The target is an acetyltransferase from Legionella, or possibly one domain of it. Its binding site lies along a set of beta strands and takes in neighbouring loops and helical residues.

Target sequence: MTKDLIAYEARHGIDVNYQRFSVVISNENEQILGVINAYTAFAEIYVDDIWVDSAYRGKGYGRQLLSALENHFKGQGFNNINLVTSAFQAPEFYKKCGFTAEFTRINKKNPKLSKTFFVKFFNEDSEMKGILKSAFT

The starting design is a 75-residue minibinder: MSDDDELFKAIIVPGGDGREEYRAQLEGYSLDQLRRLRRIADRLFEVMKDRTPDQDENYREARAIIEEVIEKKEQ

Structure prediction before any mutation:
Amino acid sequence: MTKDLIAYEARHGIDVNYQRFSVVISNENEQILGVINAYTAFAEIYVDDIWVDSAYRGKGYGRQLLSALENHFKGQGFNNINLVTSAFQAPEFYKKCGFTAEFTRINKKNPKLSKTFFVKFFNEDSEMKGILKSAFT
Amino acid sequence: MSDDDELFKAIIVPGGDGREEYRAQLEGYSLDQLRRLRRIADRLFEVMKDRTPDQDENYREARAIIEEVIEKKEQ
Repeated sequence: MTKDLIAYEARHGIDVNYQRFSVVISNENEQILGVINAYTAFAEIYVDDIWVDSAYRGKGYGRQLLSALENHFKGQGFNNINLVTSAFQAPEFYKKCGFTAEFTRINKKNPKLSKTFFVKFFNEDSEMKGILKSAFT
Repeated sequence: MSDDDELFKAIIVPGGDGREEYRAQLEGYSLDQLRRLRRIADRLFEVMKDRTPDQDENYREARAIIEEVIEKKEQ
């Protein structure tokens, strides 16, 4: 299944550039305070979820997780970090972290399940991910 | 003072196309950082309960890379 999609993308000179990863913050006692689960695809980074231990919420660890993700990938040719969050998941937090809301899909039956699509673009000038090098050499 | 004065921040790559790049990144870590990363990776596996069999395999591969680099540095 995945091999057919990879072959199709390669015929168009596209590398899916798929890589799943986690960003983890722990303290000196090796407690995991927070986790981002995310993956790359093409030139984009998709955040699946952000978790902060309930005892440590409201202390800026979510912002530190996003900052660590951004700092790790800047300058590597990624275009953006993006995510989707539901209205009950505190979308104001992402605005404070420098994300821009691109649109909201309203769930009229349950407004708490309305989804906002957030993006944060990287600055500039790195060689773009998602392109097969053999297509250009 | 505060818990965030002594934070450890890490990227854990549980599989995908970037295995060799991940290995190279880990070779830049100190042995103490790698040993801490190994312990944190094991705890992360326990915390992340909604894993598929493919995710488990990828995670075990990433864990094996961490262990391999540790063993190389201990020689």

In the starting model, binder F8, A10 and I12 pair backbone to backbone with target S26, V24 and S22. The binder's third helix lies against target E30, I32 and V35.

All structures and outcomes here come from computation, with nothing measured by experiment. Each variant is made from, and compared with, the best design so far, called the baseline. Edits always name binder residues.

## Variant 1: I12N+R43M

Q: I12N+R43M: keep or toss, binding-wise?

A: Toss; predicted binding worsens sharply. Binder I12, in the strand, pairs with target S22, while R43, in helix 3, hydrogen-bonds to the backbone of target E30 and rests against E30 and I32. With the first made polar and the second uncharged, the binder cannot be placed reliably. Neither edit can be blamed alone.

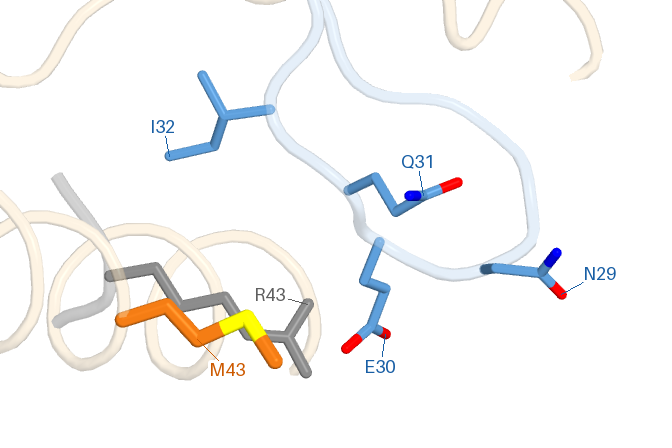
R43M, overlaid on the earlier pose, with the old side chain gray, the new one orange and target N29, E30, Q31 and I32 blue. In every panel, a dashed line is a polar contact in that particular model; the description keeps to bonds found in a majority of the models.

## Variant 2: Q55V

Q: Is Q55V likely to be harmful to binding?

A: No, likely neutral. In helix 4, binder Q55 only grazes target R20, and valine grazes R20 and N37. A salt bridge appears between binder R51 and target D49 without evident benefit. The baseline keeps Q55.

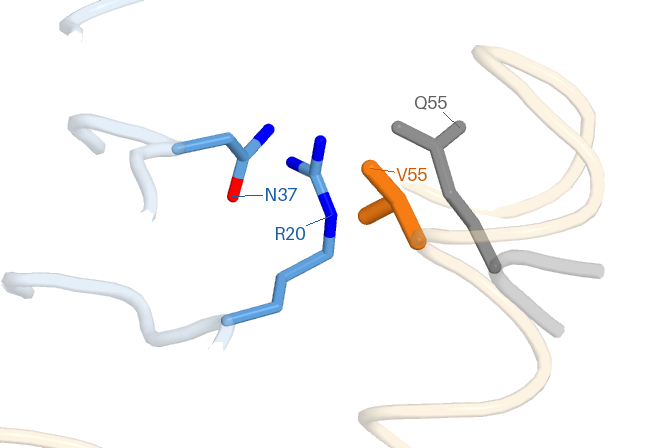
Q55V near target R20 and N37, with the old binder overlaid on the new pose.

## Variant 3: I40W

Q: Does I40W leave the binder binding better or worse than the baseline?

A: Far worse, by prediction. Binder I40, in helix 3, lightly brushes target V24, S26 and I32. Tryptophan yields no trustworthy complex, perhaps because its double ring is too large for the space between helix and target. I40 stays.

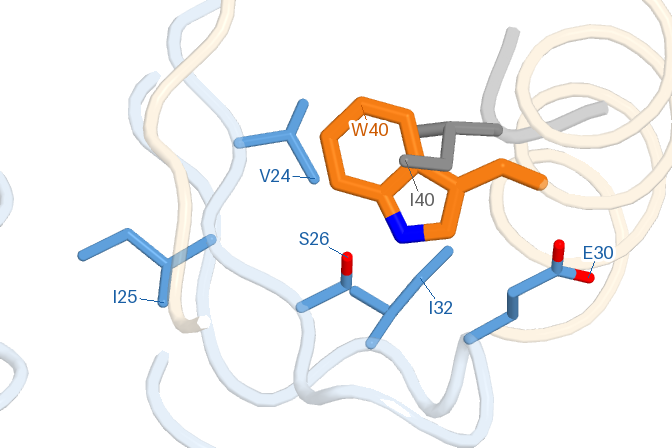
I40W among target V24, I25, S26, E30 and I32.

## Variant 4: R43F

Q: True or false: R43F makes the binder weaker.

A: True, it is predicted to become much weaker. Phenylalanine cannot supply the hydrogen bond that binder R43 donates to the backbone of target E30, and no dependable binding mode emerges. This acidic loop probably suits a flexible, positive side chain better than a rigid ring. R43 stays.

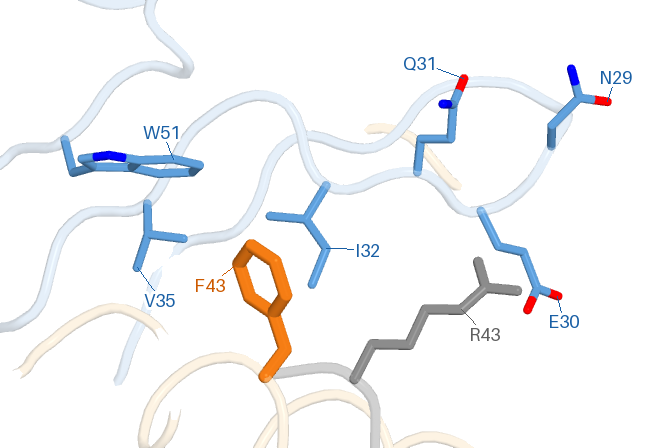
R43F beside target N29, E30, Q31, I32, V35 and W51.

## Variant 5: E6K+L44V

Q: Is E6K+L44V likely to strengthen binding?

A: No, probably neutral. In helix 1, E6K removes a like-charge pairing with target E28 while staying in contact with it. In helix 3, valine reaches target V24, I32 and V35 just as leucine does. The edits may each matter little or may cancel out, and neither is carried forward.

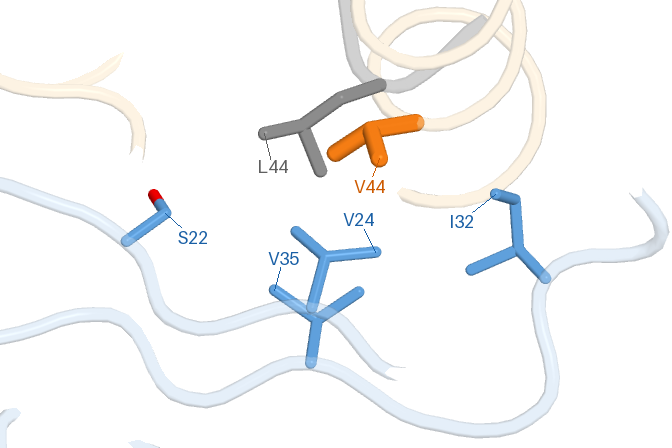
L44V facing target S22, V24, I32 and V35.

## Variant 6: F8P

Q: F8P: keep or toss, binding-wise?

A: Keep; predicted binding improves. Binder F8, in the loop before the strand, shares a backbone hydrogen bond with target S26. Proline, which has no backbone NH, makes no lasting target contact.

The gains lie further along: binder I11 now pairs with target V24, and binder I12 meets target F21 and H72, the former partners of I11. Meanwhile, binder E6 leaves target E28 and binder L7 leaves target I25. This suggests that proline shifts the strand by one residue into a more favorable pairing. F8P joins the baseline.

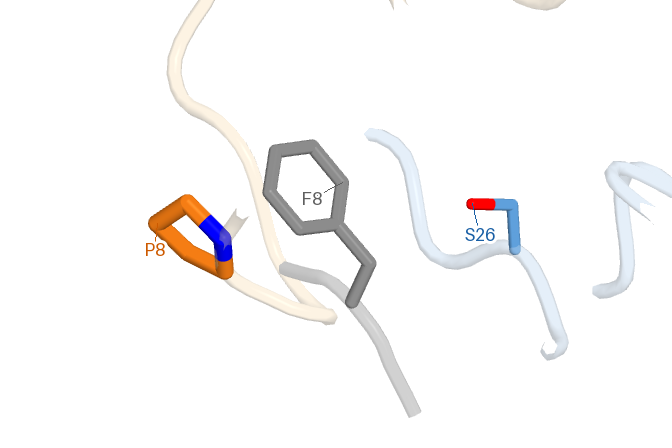
F8P near target S26.

## Variant 7: A10I

Q: Is A10I likely to be harmful to binding?

A: No, likely beneficial. In the strand, binder A10 scarcely reaches target V23, V24, I25 and A68. Isoleucine settles against I25 and A68, plausibly filling a hydrophobic gap with a branched side chain that suits strands. Binder V13 gains contact with target S22 and binder R43 forms a salt bridge with target E30, though binder I12 loses target F21. A10I is carried forward.

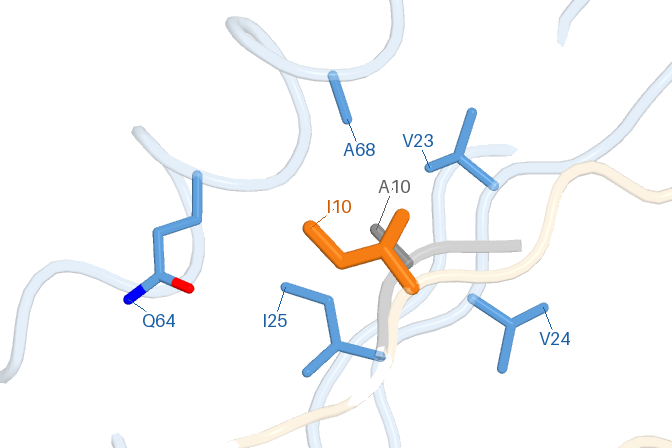
A10I among target V23, V24, I25, Q64 and A68.

## Variant 8: R36N

Q: Does R36N leave binding better or worse than the baseline?

A: Much worse in the model. Binder R36, in helix 3, lies against target E30. Asparagine keeps that contact and even adds a hydrogen bond, which suggests that a short, neutral side chain cannot replace arginine's reach and charge beside this acidic loop. R36 stays.

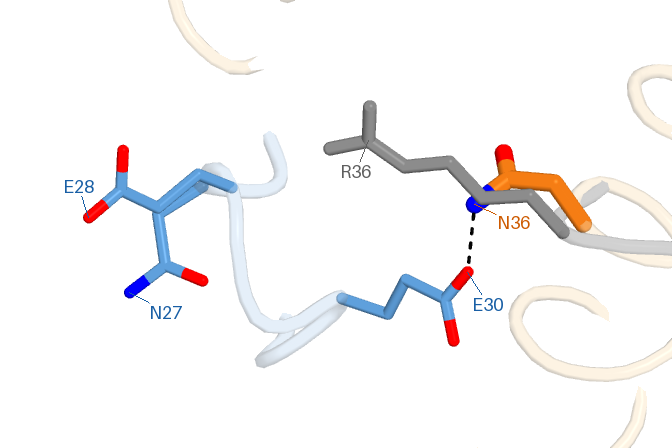
R36N beside target N27, E28 and E30.

## Variant 9: G15T

Q: True or false: G15T makes the binder weaker.

A: False; its predicted binding barely shifts. Binder G15, just past the strand, hydrogen-bonds through its backbone to target Q19 and R20. Threonine preserves this, and both it and binder N58 add bonds to the R20 backbone. Losses elsewhere, including the salt bridge from binder R43 to target E30, may offset the gains. G15 stays.

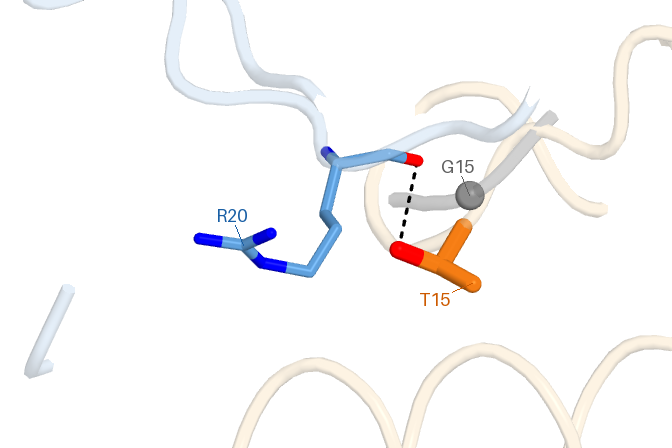
G15T next to target R20.

## Variant 10: R36L

Q: Is R36L likely to strengthen binding?

A: No, it probably weakens it greatly. Leucine puts a nonpolar group where binder R36 meets target E30, and the model finds no convincing placement for the binder. As with asparagine, lost charge and length are a plausible cause. The edit is dropped.

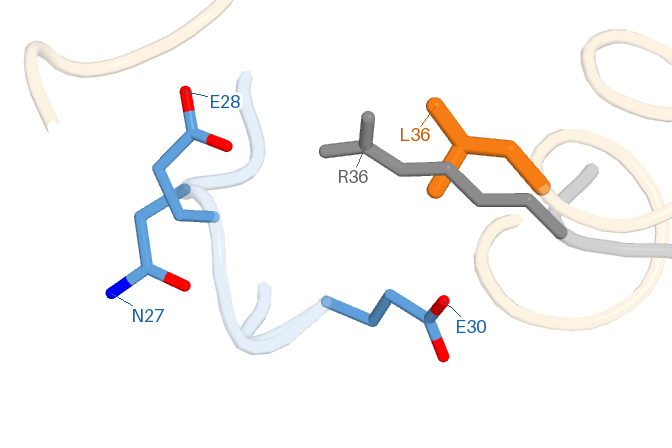
R36L, overlaid on the earlier pose, near target N27, E28 and E30.

## Variant 11: V47I

Q: V47I: keep or toss, binding-wise?

A: Toss; computed binding worsens. At this helix 3 position, valine and isoleucine both contact target I32 and W51. Binder I40 and L44 gain contact with target I32, but binder R43 loses its hydrogen bond to the backbone of target N29. The extra bulk may nudge the helix, though the contacts give no clear explanation.

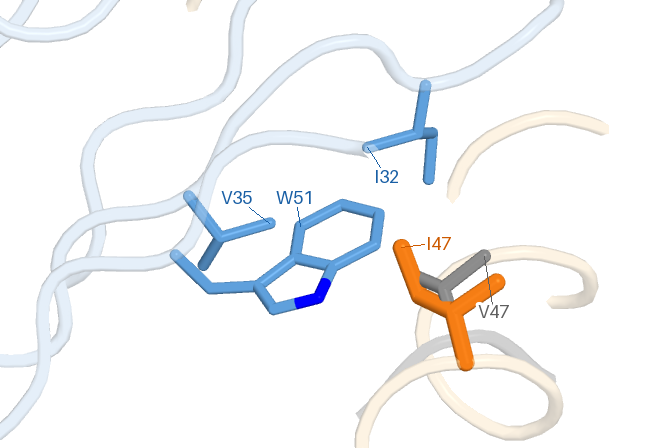
V47I facing target I32, V35 and W51.

## Variant 12: D54E

Q: Is D54E likely to be harmful to binding?

A: No, likely neutral. Binder D54, in helix 4, hydrogen-bonds to target Y18 and sits against target R20. The longer glutamate loses the bond but keeps a negative charge by R20, which may be enough here. The baseline keeps D54.

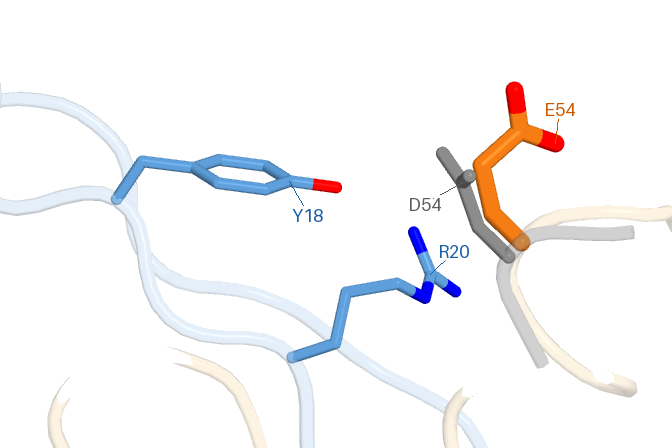
D54E beside target Y18 and R20.

## Variant 13: I11E

Q: Does I11E leave binding better or worse than the baseline?

A: Worse, as modelled. The strand's backbone bond to target V24 survives, but helix 3 loses contacts from binder I40, R43 and V47 to target E30, N29 and I32, respectively. Despite some packing gained elsewhere, a charged side chain here may unsettle how strand and helix sit together. I11 stays.

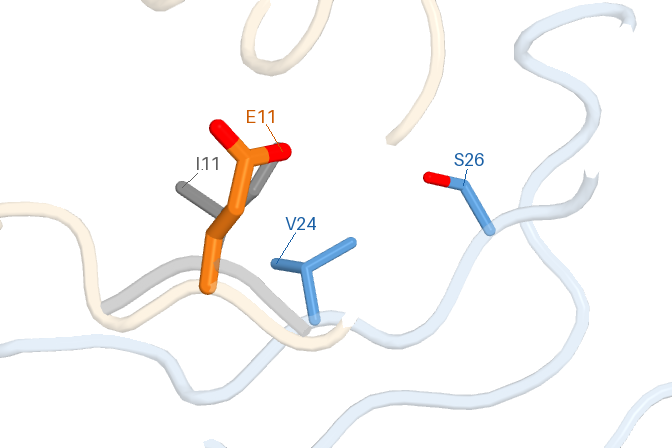
I11E near target V24 and S26.

## Variant 14: R43Y

Q: True or false: R43Y makes the binder weaker.

A: True, it is expected to become far weaker. In this baseline, binder R43 bonds to the backbone of target N29 and E30, forms a salt bridge with E30 and leans on I32. Tyrosine leaves the binder's position uncertain. As with phenylalanine, a ring seems a poor substitute for arginine, even with a hydroxyl added. R43 stays.

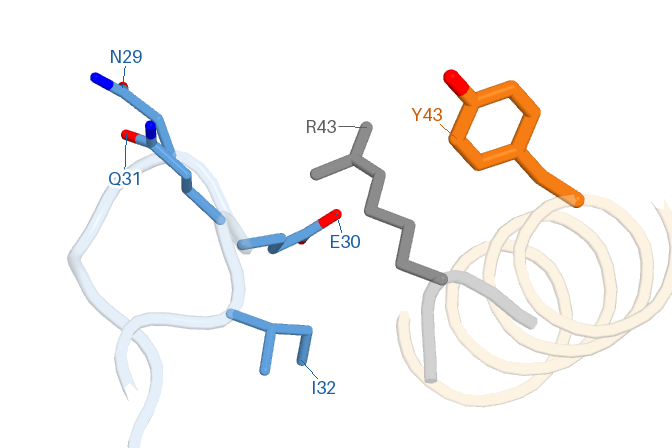
R43Y, overlaid on the earlier pose, beside target N29, E30, Q31 and I32.

## Variant 15: L7E+R36Y

Q: Is L7E+R36Y likely to strengthen binding?

A: No, it probably weakens it. Binder loop position 7 has no persistent target contact before or after. Tyrosine at 36 stays against target E30 and adds a hydrogen bond to target S26, but binder I40 and R43 lose contacts with the target loop. Removing arginine's charge again fits the result, though L7E may contribute. Both edits are dropped.

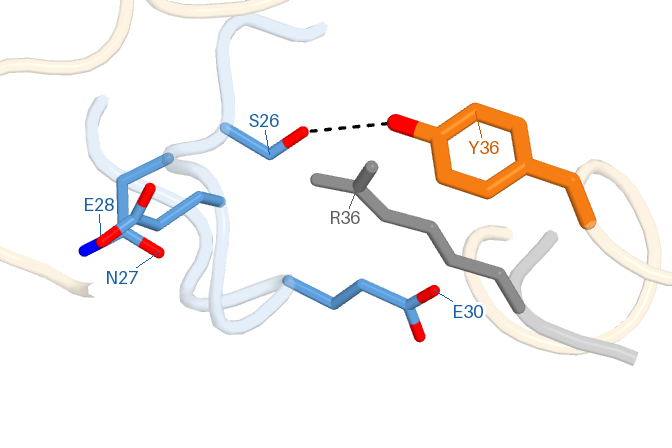
R36Y near target S26, N27, E28 and E30.

## Variant 16: L44I+Y59L

Q: L44I+Y59L: keep or toss, binding-wise?

A: Toss; predicted binding falls steeply. At binder position 44, isoleucine keeps target V24 but trades V35 for I32. In helix 4, binder Y59 touches and hydrogen-bonds to target N37, whereas leucine, lacking ring and hydroxyl, merely skims target S22. Binder M48 also loses target W51. Losing the N37 bond may be costly, but the edits' effects cannot be separated.

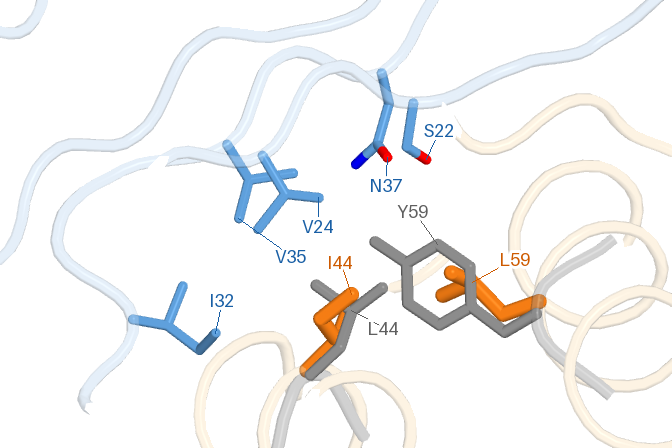
L44I+Y59L with target S22, V24, I32, V35 and N37.

## Variant 17: L44F

Q: Is L44F likely to be harmful to binding?

A: Yes, likely harmful. Phenylalanine contacts target V24 and V35 as leucine does, but the salt bridge from binder R43 to target E30 disappears. The larger ring may displace helix 3, which would fit the earlier tolerance of the smaller valine alongside E6K. L44 stays.

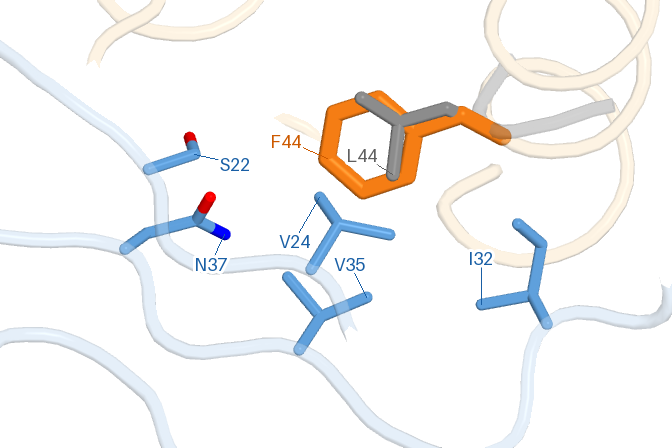
L44F facing target S22, V24, I32, V35 and N37.

## Variant 18: K9R+V13L

Q: Does K9R+V13L leave binding better or worse than the baseline?

A: Better, by prediction. Binder position 9, just before the strand, keeps its charge and its backbone bond to target S26. Strand position 13 keeps its backbone bond to target S22, while the longer leucine moves its packing from S22 to the hydrophobic V24. Binder L44 gains target I32, and binder N58 meets target F21 and hydrogen-bonds to S22. Closer nonpolar packing may explain the gain, but neither edit is tested alone. Both are kept.

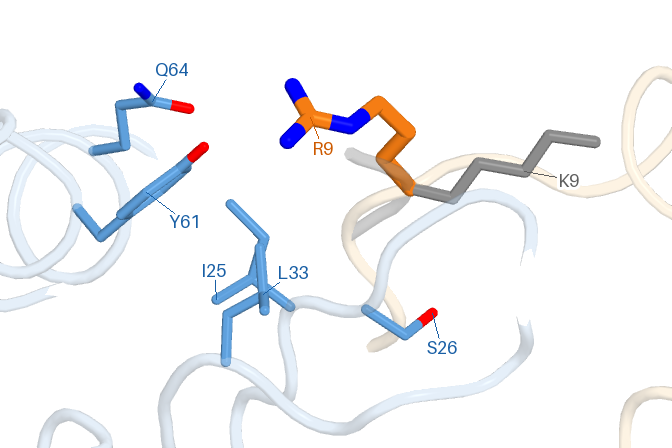
K9R near target I25, S26, L33, Y61 and Q64.

## The best design

The overall best carries F8P+K9R+A10I+V13L. It is predicted to bind far better than the start, and its interface is modelled with confidence.

Final sequence: MSDDDELPRIIILPGGDGREEYRAQLEGYSLDQLRRLRRIADRLFEVMKDRTPDQDENYREARAIIEEVIEKKEQ

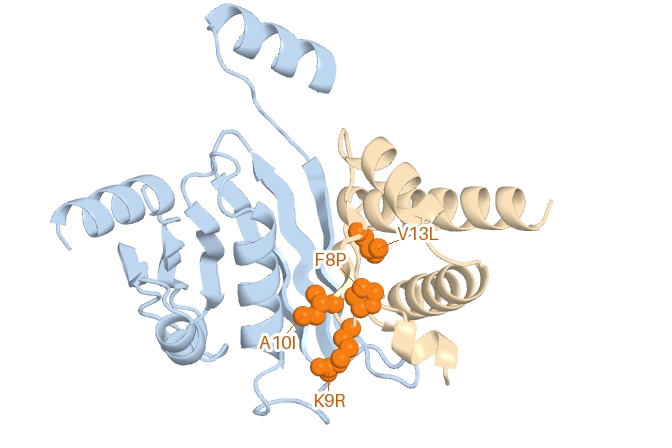
The whole final complex, with the target pale blue, the binder pale orange and the side chains that differ from the start as orange spheres.

## What this target wants

The predictions favor a binder strand that pairs with the target's own, with binder positions 9, 11, 13 and 15 bonded to the backbone of target S26, V24, S22 and R20. Proline at 8 appears to set this alignment. The strand's side chains are best hydrophobic: I10 for target I25 and A68, I12 for target V23 and H72, and possibly L13 for target V24. At binder position 11, isoleucine is preferred to glutamate.

In helix 3, they favor arginines around target E30. Binder R36 and R39 form salt bridges with it in the final model, while R43 lies against target I32. Every variant replacing R36 or R43 is predicted to bind worse, even when it adds a hydrogen bond. The nonpolar patch of target V24, I32, V35 and W51 suits moderately sized aliphatic side chains, namely binder I40, L44 and V47.

In helix 4, the predictions tolerate glutamate at 54 and valine at 55. They tentatively favor keeping binder Y59 against target N37, though it is changed only alongside another edit. What they most consistently disfavor is removing the arginines at binder positions 36 and 43, or adding bulk at 40, 44 and 47.